# A nanobody against a helical patch of phosphoribosylanthranilate isomerase

The surface covered in this design series belongs to N-(5'-phosphoribosyl)anthranilate isomerase from Rhodobacterales. It is formed by helices and neighbouring loops, with nonpolar side chains lying among acidic and basic ones. The binder was a 115-residue nanobody with the usual binding loops, CDR1, CDR2 and CDR3.

Target sequence: MAVLPPQMTADVWLAQLFGSNEARRGGVVKRKVRDVERLVGRKRFLDELDRLGFQAVENGRHFVVFCNALPITRLR

Starting nanobody: QLQLVESGGGLVQAGGSMRLSCAASRNIDLFAMGWHRQAPGKQRELVAKILKVKIDYADSVKGRFTISRDNTKNTVYLQMNSLKVEDTAVYYCAASELFSSKDYWGQGTQVTVSS

Predicted complex (target, then binder):
Amino acid sequence: MAVLPPQMTADVWLAQLFGSNEARRGGVVKRKVRDVERLVGRKRFLDELDRLGFQAVENGRHFVVFCNALPITRLR
Amino acid sequence: QLQLVESGGGLVQAGGSMRLSCAASRNIDLFAMGWHRQAPGKQRELVAKILKVKIDYADSVKGRFTISRDNTKNTVYLQMNSLKVEDTAVYYCAASELFSSKDYWGQGTQVTVSS
Repeated sequence: MAVLPPQMTADVWLAQLFGSNEARRGGVVKRKVRDVERLVGRKRFLDELDRLGFQAVENGRHFVVFCNALPITRLR
Repeated sequence: QLQLVESGGGLVQAGGSMRLSCAASRNIDLFAMGWHRQAPGKQRELVAKILKVKIDYADSVKGRFTISRDNTKNTVYLQMNSLKVEDTAVYYCAASELFSSKDYWGQGTQVTVSS
């Protein structure tokens, strides 16, 4: 019987997120903070954003990830 | 399960330019792609790495070498300008699958810079 370690589950989740069409076209993706922390962990998630070169903001119960290198300017 | 084939190496005079290509057997969007080199009697060293929008270079090649990728052709390039004799090495294409520990290597292509 194969045992899936927690890291492999997080790996699949991350691959699905950053392999999605929106992420691949350099768009913007939104995920719940609770889901990220439960399935991946905040530290791992931020480390992966650094590896990918993506920027993100936390807004309430969501992370918003910009899957590109364009500058972010806070308008309000 | 990922095959990498380098091309473009050869002999070039110092100060010259050369472009290496690395063709991958499938989609490389979720791979960190890179070039390493190994000179005779030396350890293999990272030259350049690209993952999505993030690019890193060895200090010794910054400003002279440029890594790029064309995902529609599953190909990574290394443009080498202002070549020096110390750039002489076998250049290897490498791929690290994102979110896993799997690494893949090409067979290498020789680059020789003559003075």

Nothing was measured in a laboratory: the structures were predicted, and each outcome was judged from the computed interface. Every variant was compared with the parent sequence, meaning the best design up to that point. Residues are numbered sequentially along each chain, without an antibody numbering scheme.

## CDR3 and its neighbouring loops

The K52->A, F99->Y variant showed about the same predicted binding as the starting nanobody. The start had no reliable placement on the target, so there were no old contacts to compare. In the variant, A52 in CDR2 lay against target L52 and F54, while Y99 in CDR3 touched target L14, A15 and E48 and hydrogen-bonded to E48. The pair was not kept.

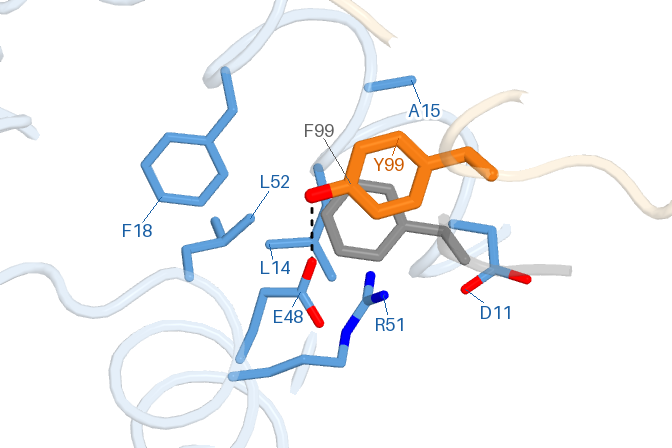
Close-up of F99->Y, with the old side chain in gray, the new one in orange, and target residues including L14, A15 and E48 in blue. In every panel, a dashed line is a polar contact in that particular model; a bond that most other predictions lack is treated as absent in the text.

As I read the prediction, F99->W made little difference to binding. The tryptophan rested against target D11, L14, A15, F18 and E48, with a hydrogen bond to E48, for which its ring NH is a suitable donor. These plausible contacts did not explain the lack of a gain, and the parent sequence stayed.

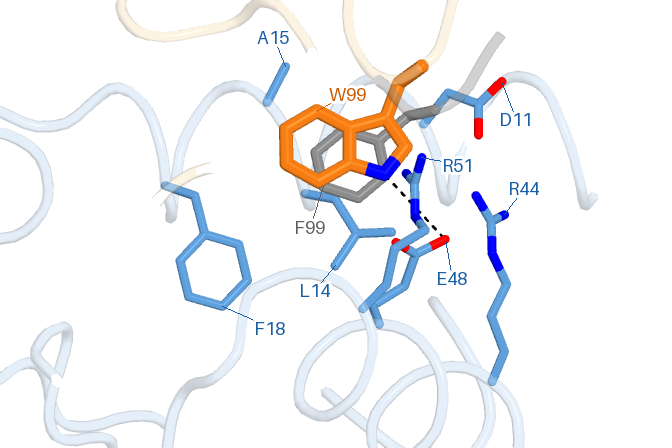
F99->W among target residues including D11, L14, F18 and E48.

With L98->F in CDR3, the modelled interaction lost strength against the parent sequence. A branched side chain became a larger, flat ring, but neither design was placed reliably enough to show why that mattered.

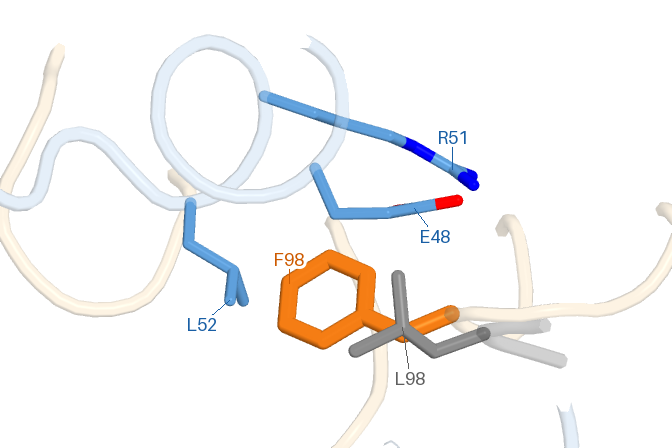
L98->F beside target E48, R51 and L52.

The L30->I, S100->K variant showed poorer predicted binding. It moved a side-chain branch closer to the backbone in CDR1 and added a positive charge to CDR3. The complex remained uncertain, and neither mutation could be blamed individually.

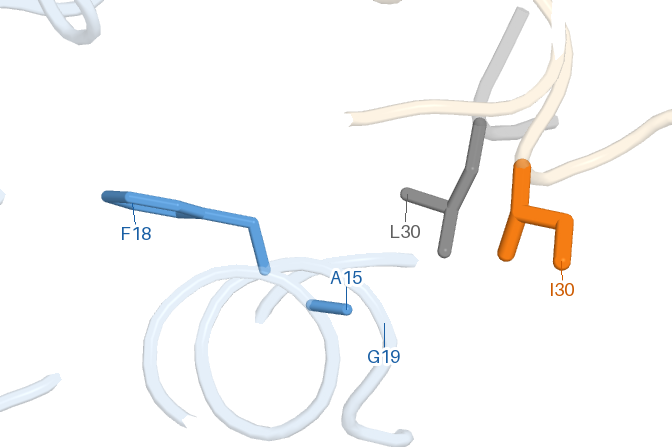
L30->I near target A15, F18 and G19.

I read K52->G together with L98->F as a loss for predicted binding. No trustworthy contacts emerged. Glycine may have loosened CDR2, but L98->F had already been unfavourable alone and could have accounted for the result.

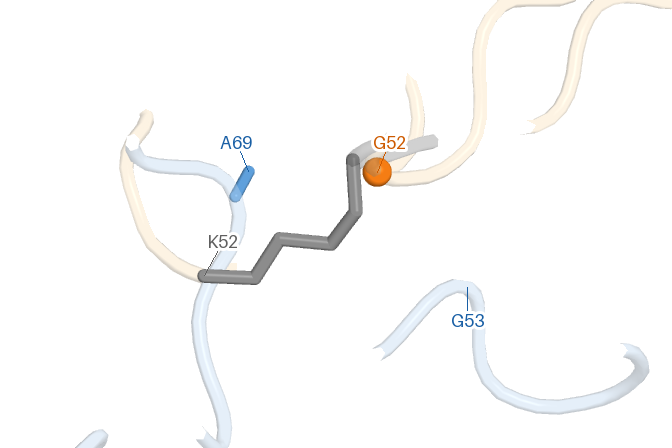
K52->G near target G53 and A69, with the old binder laid onto the new pose.

The computed interaction of the F99->S variant was weaker than that of the parent sequence. Its position on the target was unresolved, so I could only infer that a small hydroxyl side chain was a poor substitute for an aromatic ring.

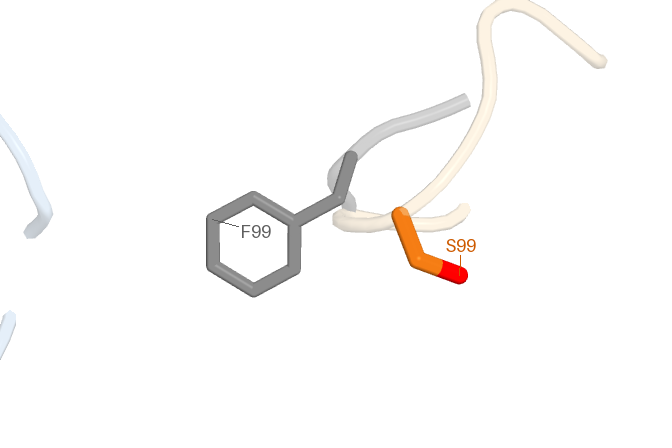
F99->S, with the old binder laid onto the new pose and no target residue close enough to draw.

The V53->M variant showed essentially unchanged predicted binding. A longer, more flexible nonpolar side chain in CDR2 left the docking uncertain, and valine was retained.

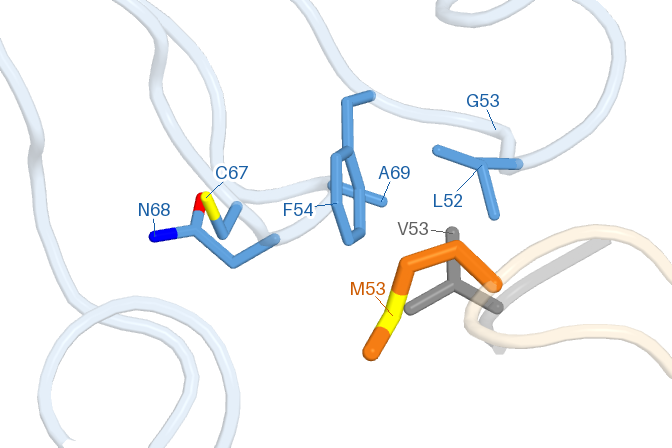
V53->M near target residues including G53, F54, N68 and A69.

By my reading, L30->T with F99->K was a setback for predicted binding. Both mutations exchanged a hydrophobic side chain for a polar one, and lysine also brought a charge. With no dependable structure, their effects could not be separated.

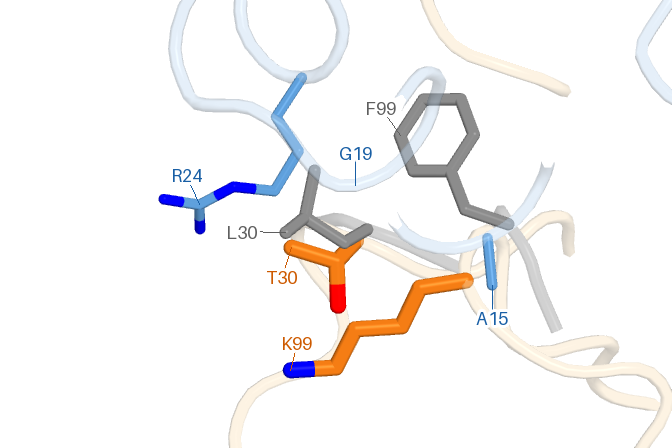
F99->K and L30->T with target A15, G19 and R24, the old binder laid onto the new pose.

With F99->Y alone, the modelled interaction gained strength over the parent sequence, and the mutation was carried forward. The previously unsettled nanobody now placed Y99 against target L14, A15 and E48, with a hydrogen bond to E48. The ring probably covered nonpolar helical surface while the hydroxyl, which phenylalanine lacks, engaged the carboxylate. Tryptophan had made a similar bond without a gain, so shape presumably mattered too. The same tyrosine had brought no improvement alongside K52->A, which suggested that binder K52 was worth keeping.

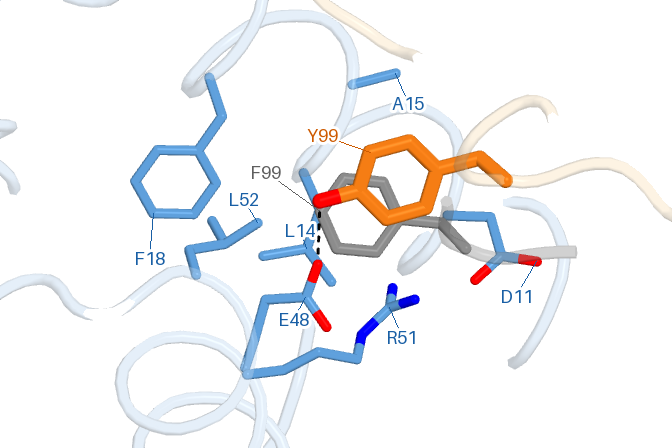
F99->Y among target residues including L14, A15, F18 and E48.

## The surface around target G19, R24 and L52

The L30->R variant showed much poorer predicted binding than its Y99 parent sequence. Binder L30 in CDR1 had rested on target G19, and with arginine the nanobody lost its defined placement. Repulsion from nearby target R24 was one possible cause.

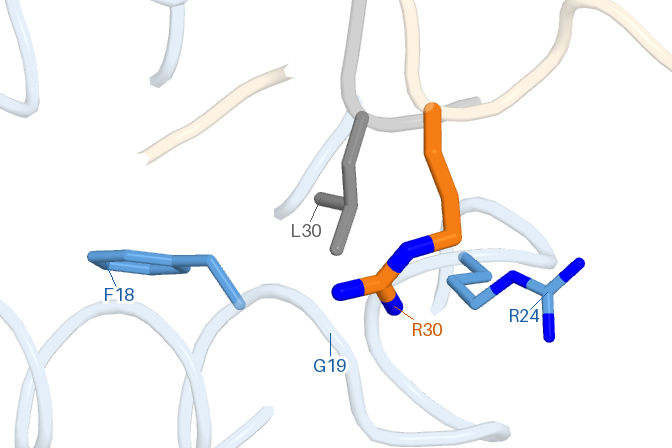
L30->R beside target F18, G19 and R24.

The way I saw it, L30->W with L51->R was a large loss for predicted binding. In the parent sequence, L30 met target G19, and L51 in CDR2 met target R51 and L52. The variant had no convincing docked arrangement. Either the bulk of tryptophan or a positive charge beside target R51 might have been responsible.

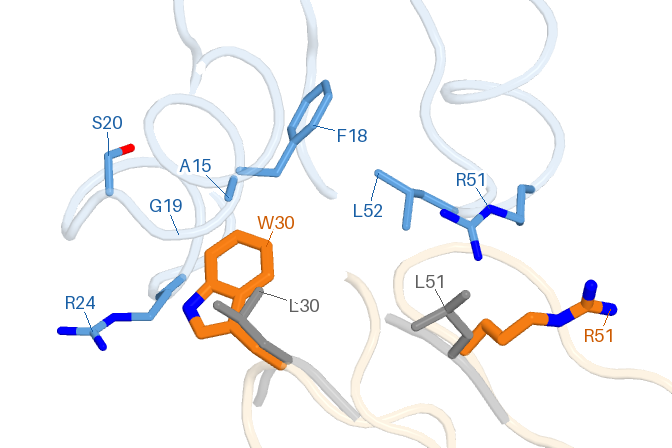
L30->W and L51->R near target G19, R24, R51 and L52, with the variant laid onto the earlier design's pose.

The computed interaction of the L30->Q variant was stronger, and this design became the parent sequence. Where leucine had touched target G19, glutamine lay against target R24. Its neutral, polar amide may have suited that charged neighbourhood. However, binder D29 lost its contact with R24, and binder K52 lost its hydrogen bond to the backbone of target F18, so the contacts explained the gain only in part.

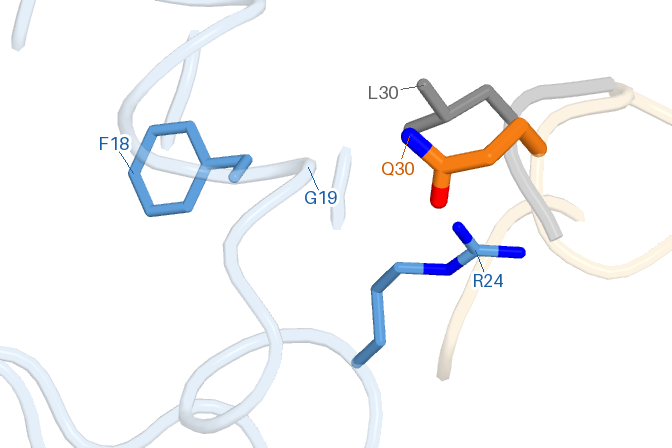
L30->Q beside target F18, G19 and R24.

The L98->H variant showed far poorer predicted binding. Binder L98 had made a hydrophobic contact with target L52, whereas the histidine variant could not be placed reliably. Since phenylalanine had also been unfavourable here, the position seemed to prefer an aliphatic side chain to a ring.

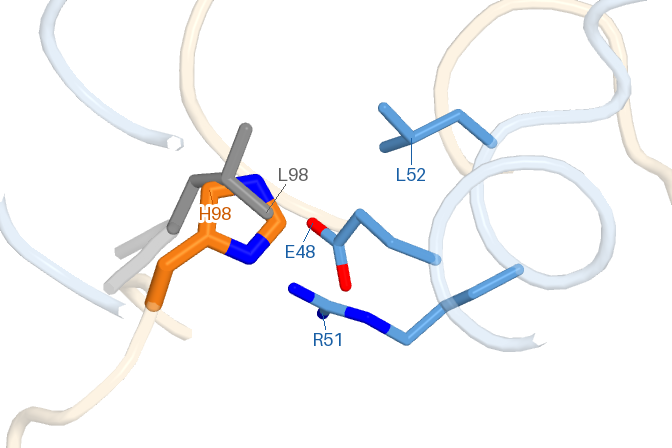
L98->H near target E48, R51 and L52, with the variant laid onto the earlier design's pose.

I took Q30->S to be a large loss for modelled binding. Glutamine had reached target R24, and with serine the whole complex became uncertain. Polarity alone was apparently insufficient, and the length of the side chain probably counted as well.

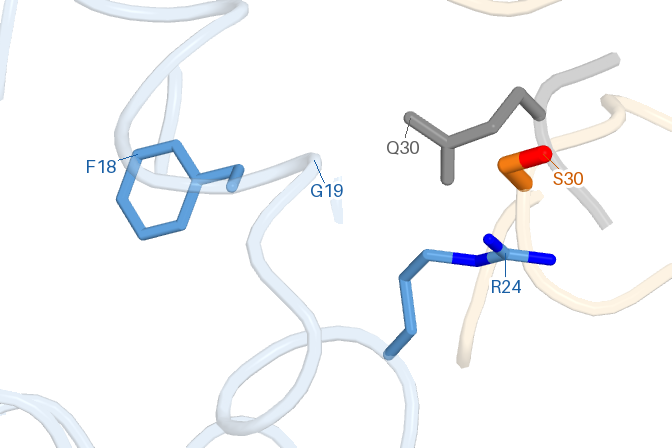
Q30->S beside target F18, G19 and R24.

With N27->D and L51->I together, the predicted interaction gained strength over the parent sequence, and both were carried forward. In CDR1, N27 had only grazed target R24, whereas D27 formed a salt bridge with it. In CDR2, I51 kept the leucine's contact with target L52 but not the one with R51.

Other binder contacts shifted too. D29 again touched target R24 while Q30 ceased to, and K52 recovered its hydrogen bond to the target F18 backbone. L98 left target L52 and gained a backbone hydrogen bond to target R51. The new charge pair was an attractive explanation, but neither mutation was tested alone.

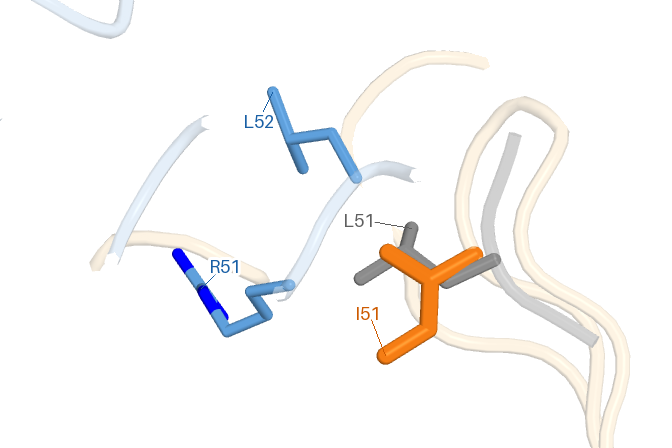
L51->I beside target R51 and L52.

## The CDR2 and CDR3 contacts around target L52 and E48

The I51->V, K52->W variant showed much poorer predicted binding. V51 still touched target L52. W52 kept the lysine's contacts with target L52 and F54 and also lay against F18 and R24, but the hydrogen bond to the F18 backbone disappeared. Losing that bond may have outweighed the wider packing, although the smaller valine could also have contributed.

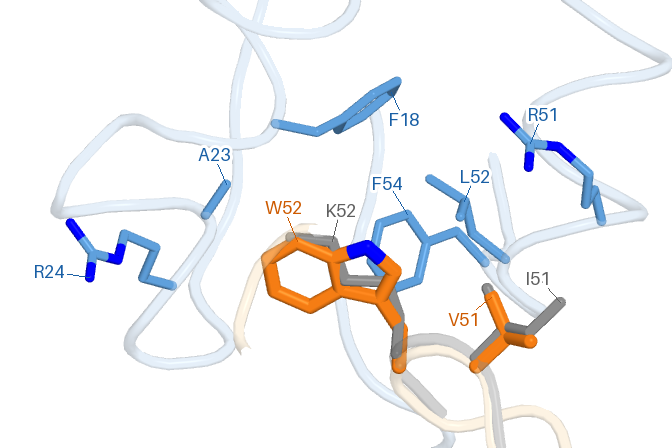
K52->W and I51->V among target residues including F18, R24, L52 and F54.

In my reading, Q30->T with Y99->I was a severe loss for predicted binding. In the parent sequence, Q30 hydrogen-bonded to the backbone of target A15, while Y99 touched target D11, L14, A15 and E48 and hydrogen-bonded to E48. The variant had no secure placement. Threonine may have been too short, and isoleucine offered neither ring nor hydroxyl.

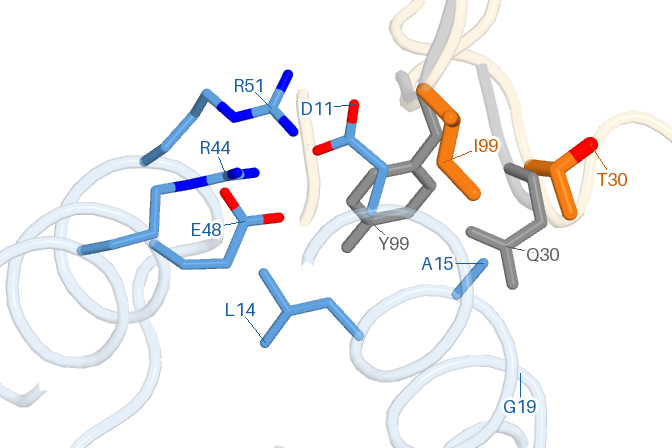
Y99->I and Q30->T near target L14, A15, G19 and E48, with the variant laid onto the earlier design's pose.

The modelled interaction of the Y99->L variant was far weaker than that of the parent sequence. The tyrosine's packing and its bond to target E48 gave way to an unresolved complex. This single mutation suggested that hydrophobicity alone could not satisfy binder position 99.

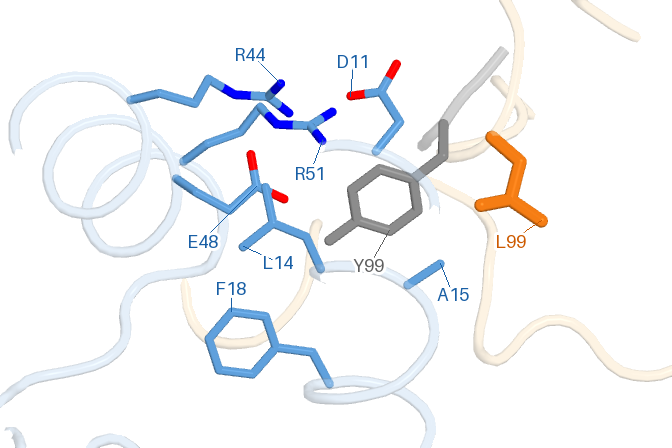
Y99->L near target D11, L14, A15 and E48, with the variant laid onto the earlier design's pose.

The I51->P variant showed far poorer predicted binding. Isoleucine had leaned on target L52, and with proline no reliable interface remained. Proline restricts the backbone and lacks an amide hydrogen, so it may have distorted the adjoining stretch of CDR2.

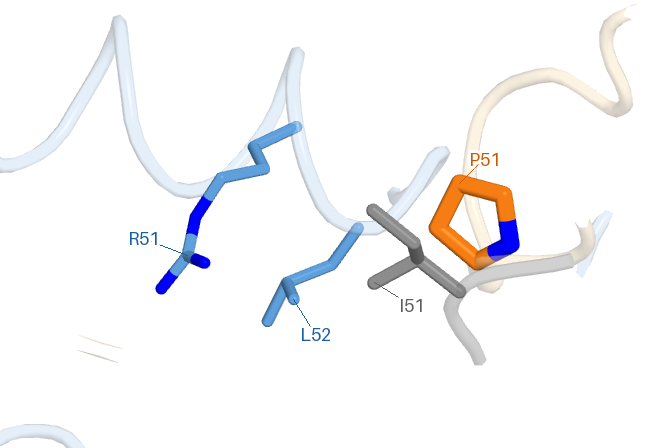
I51->P near target R51 and L52, with the variant laid onto the earlier design's pose.

## The interface as a whole

The best design carried N27->D, L30->Q, L51->I and F99->Y. Its predicted binding was far better than that of the start, although its interface was modelled with only moderate confidence.

Final nanobody: QLQLVESGGGLVQAGGSMRLSCAASRDIDQFAMGWHRQAPGKQRELVAKIIKVKIDYADSVKGRFTISRDNTKNTVYLQMNSLKVEDTAVYYCAASELYSSKDYWGQGTQVTVSS

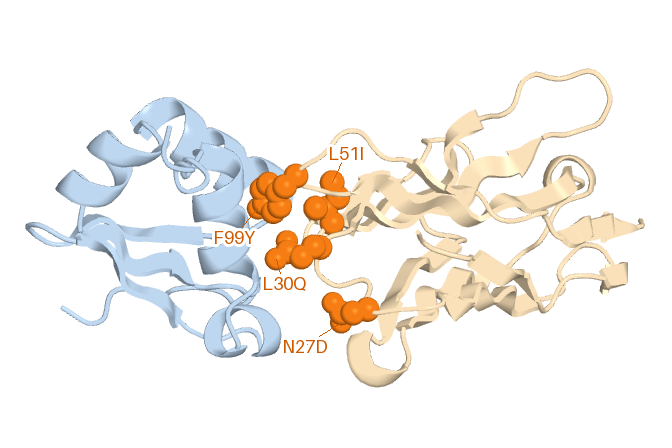
The whole final complex, with the target in pale blue, the binder in pale orange, and side chains that differ from the start as orange spheres.

In CDR3, the predictions favoured tyrosine at position 99, with its ring against target D11, L14 and A15 and a hydrogen bond to E48. Beside it they favoured leucine at 98, which ended up against target R51. In CDR1, they favoured a long, neutral, polar glutamine at 30, bonded to the target A15 backbone. Acidic D27 and D29 formed salt bridges with target R24, although their individual contributions were not isolated.

In CDR2, the favoured design set an aliphatic I51 against target L52, while K52 lay along target L52 and F54 and hydrogen-bonded to the F18 backbone. Binder V53 and K54 made backbone-to-backbone hydrogen bonds with target L52, and V53 also covered target loop residues G53, F54, N68 and A69.

The predictions disfavoured arginine or serine at binder position 30, proline at 51, phenylalanine or histidine at 98, and serine or leucine at 99. Replacing K52 or putting a positive charge at 51 also looked unfavourable, though that evidence came only from paired mutations.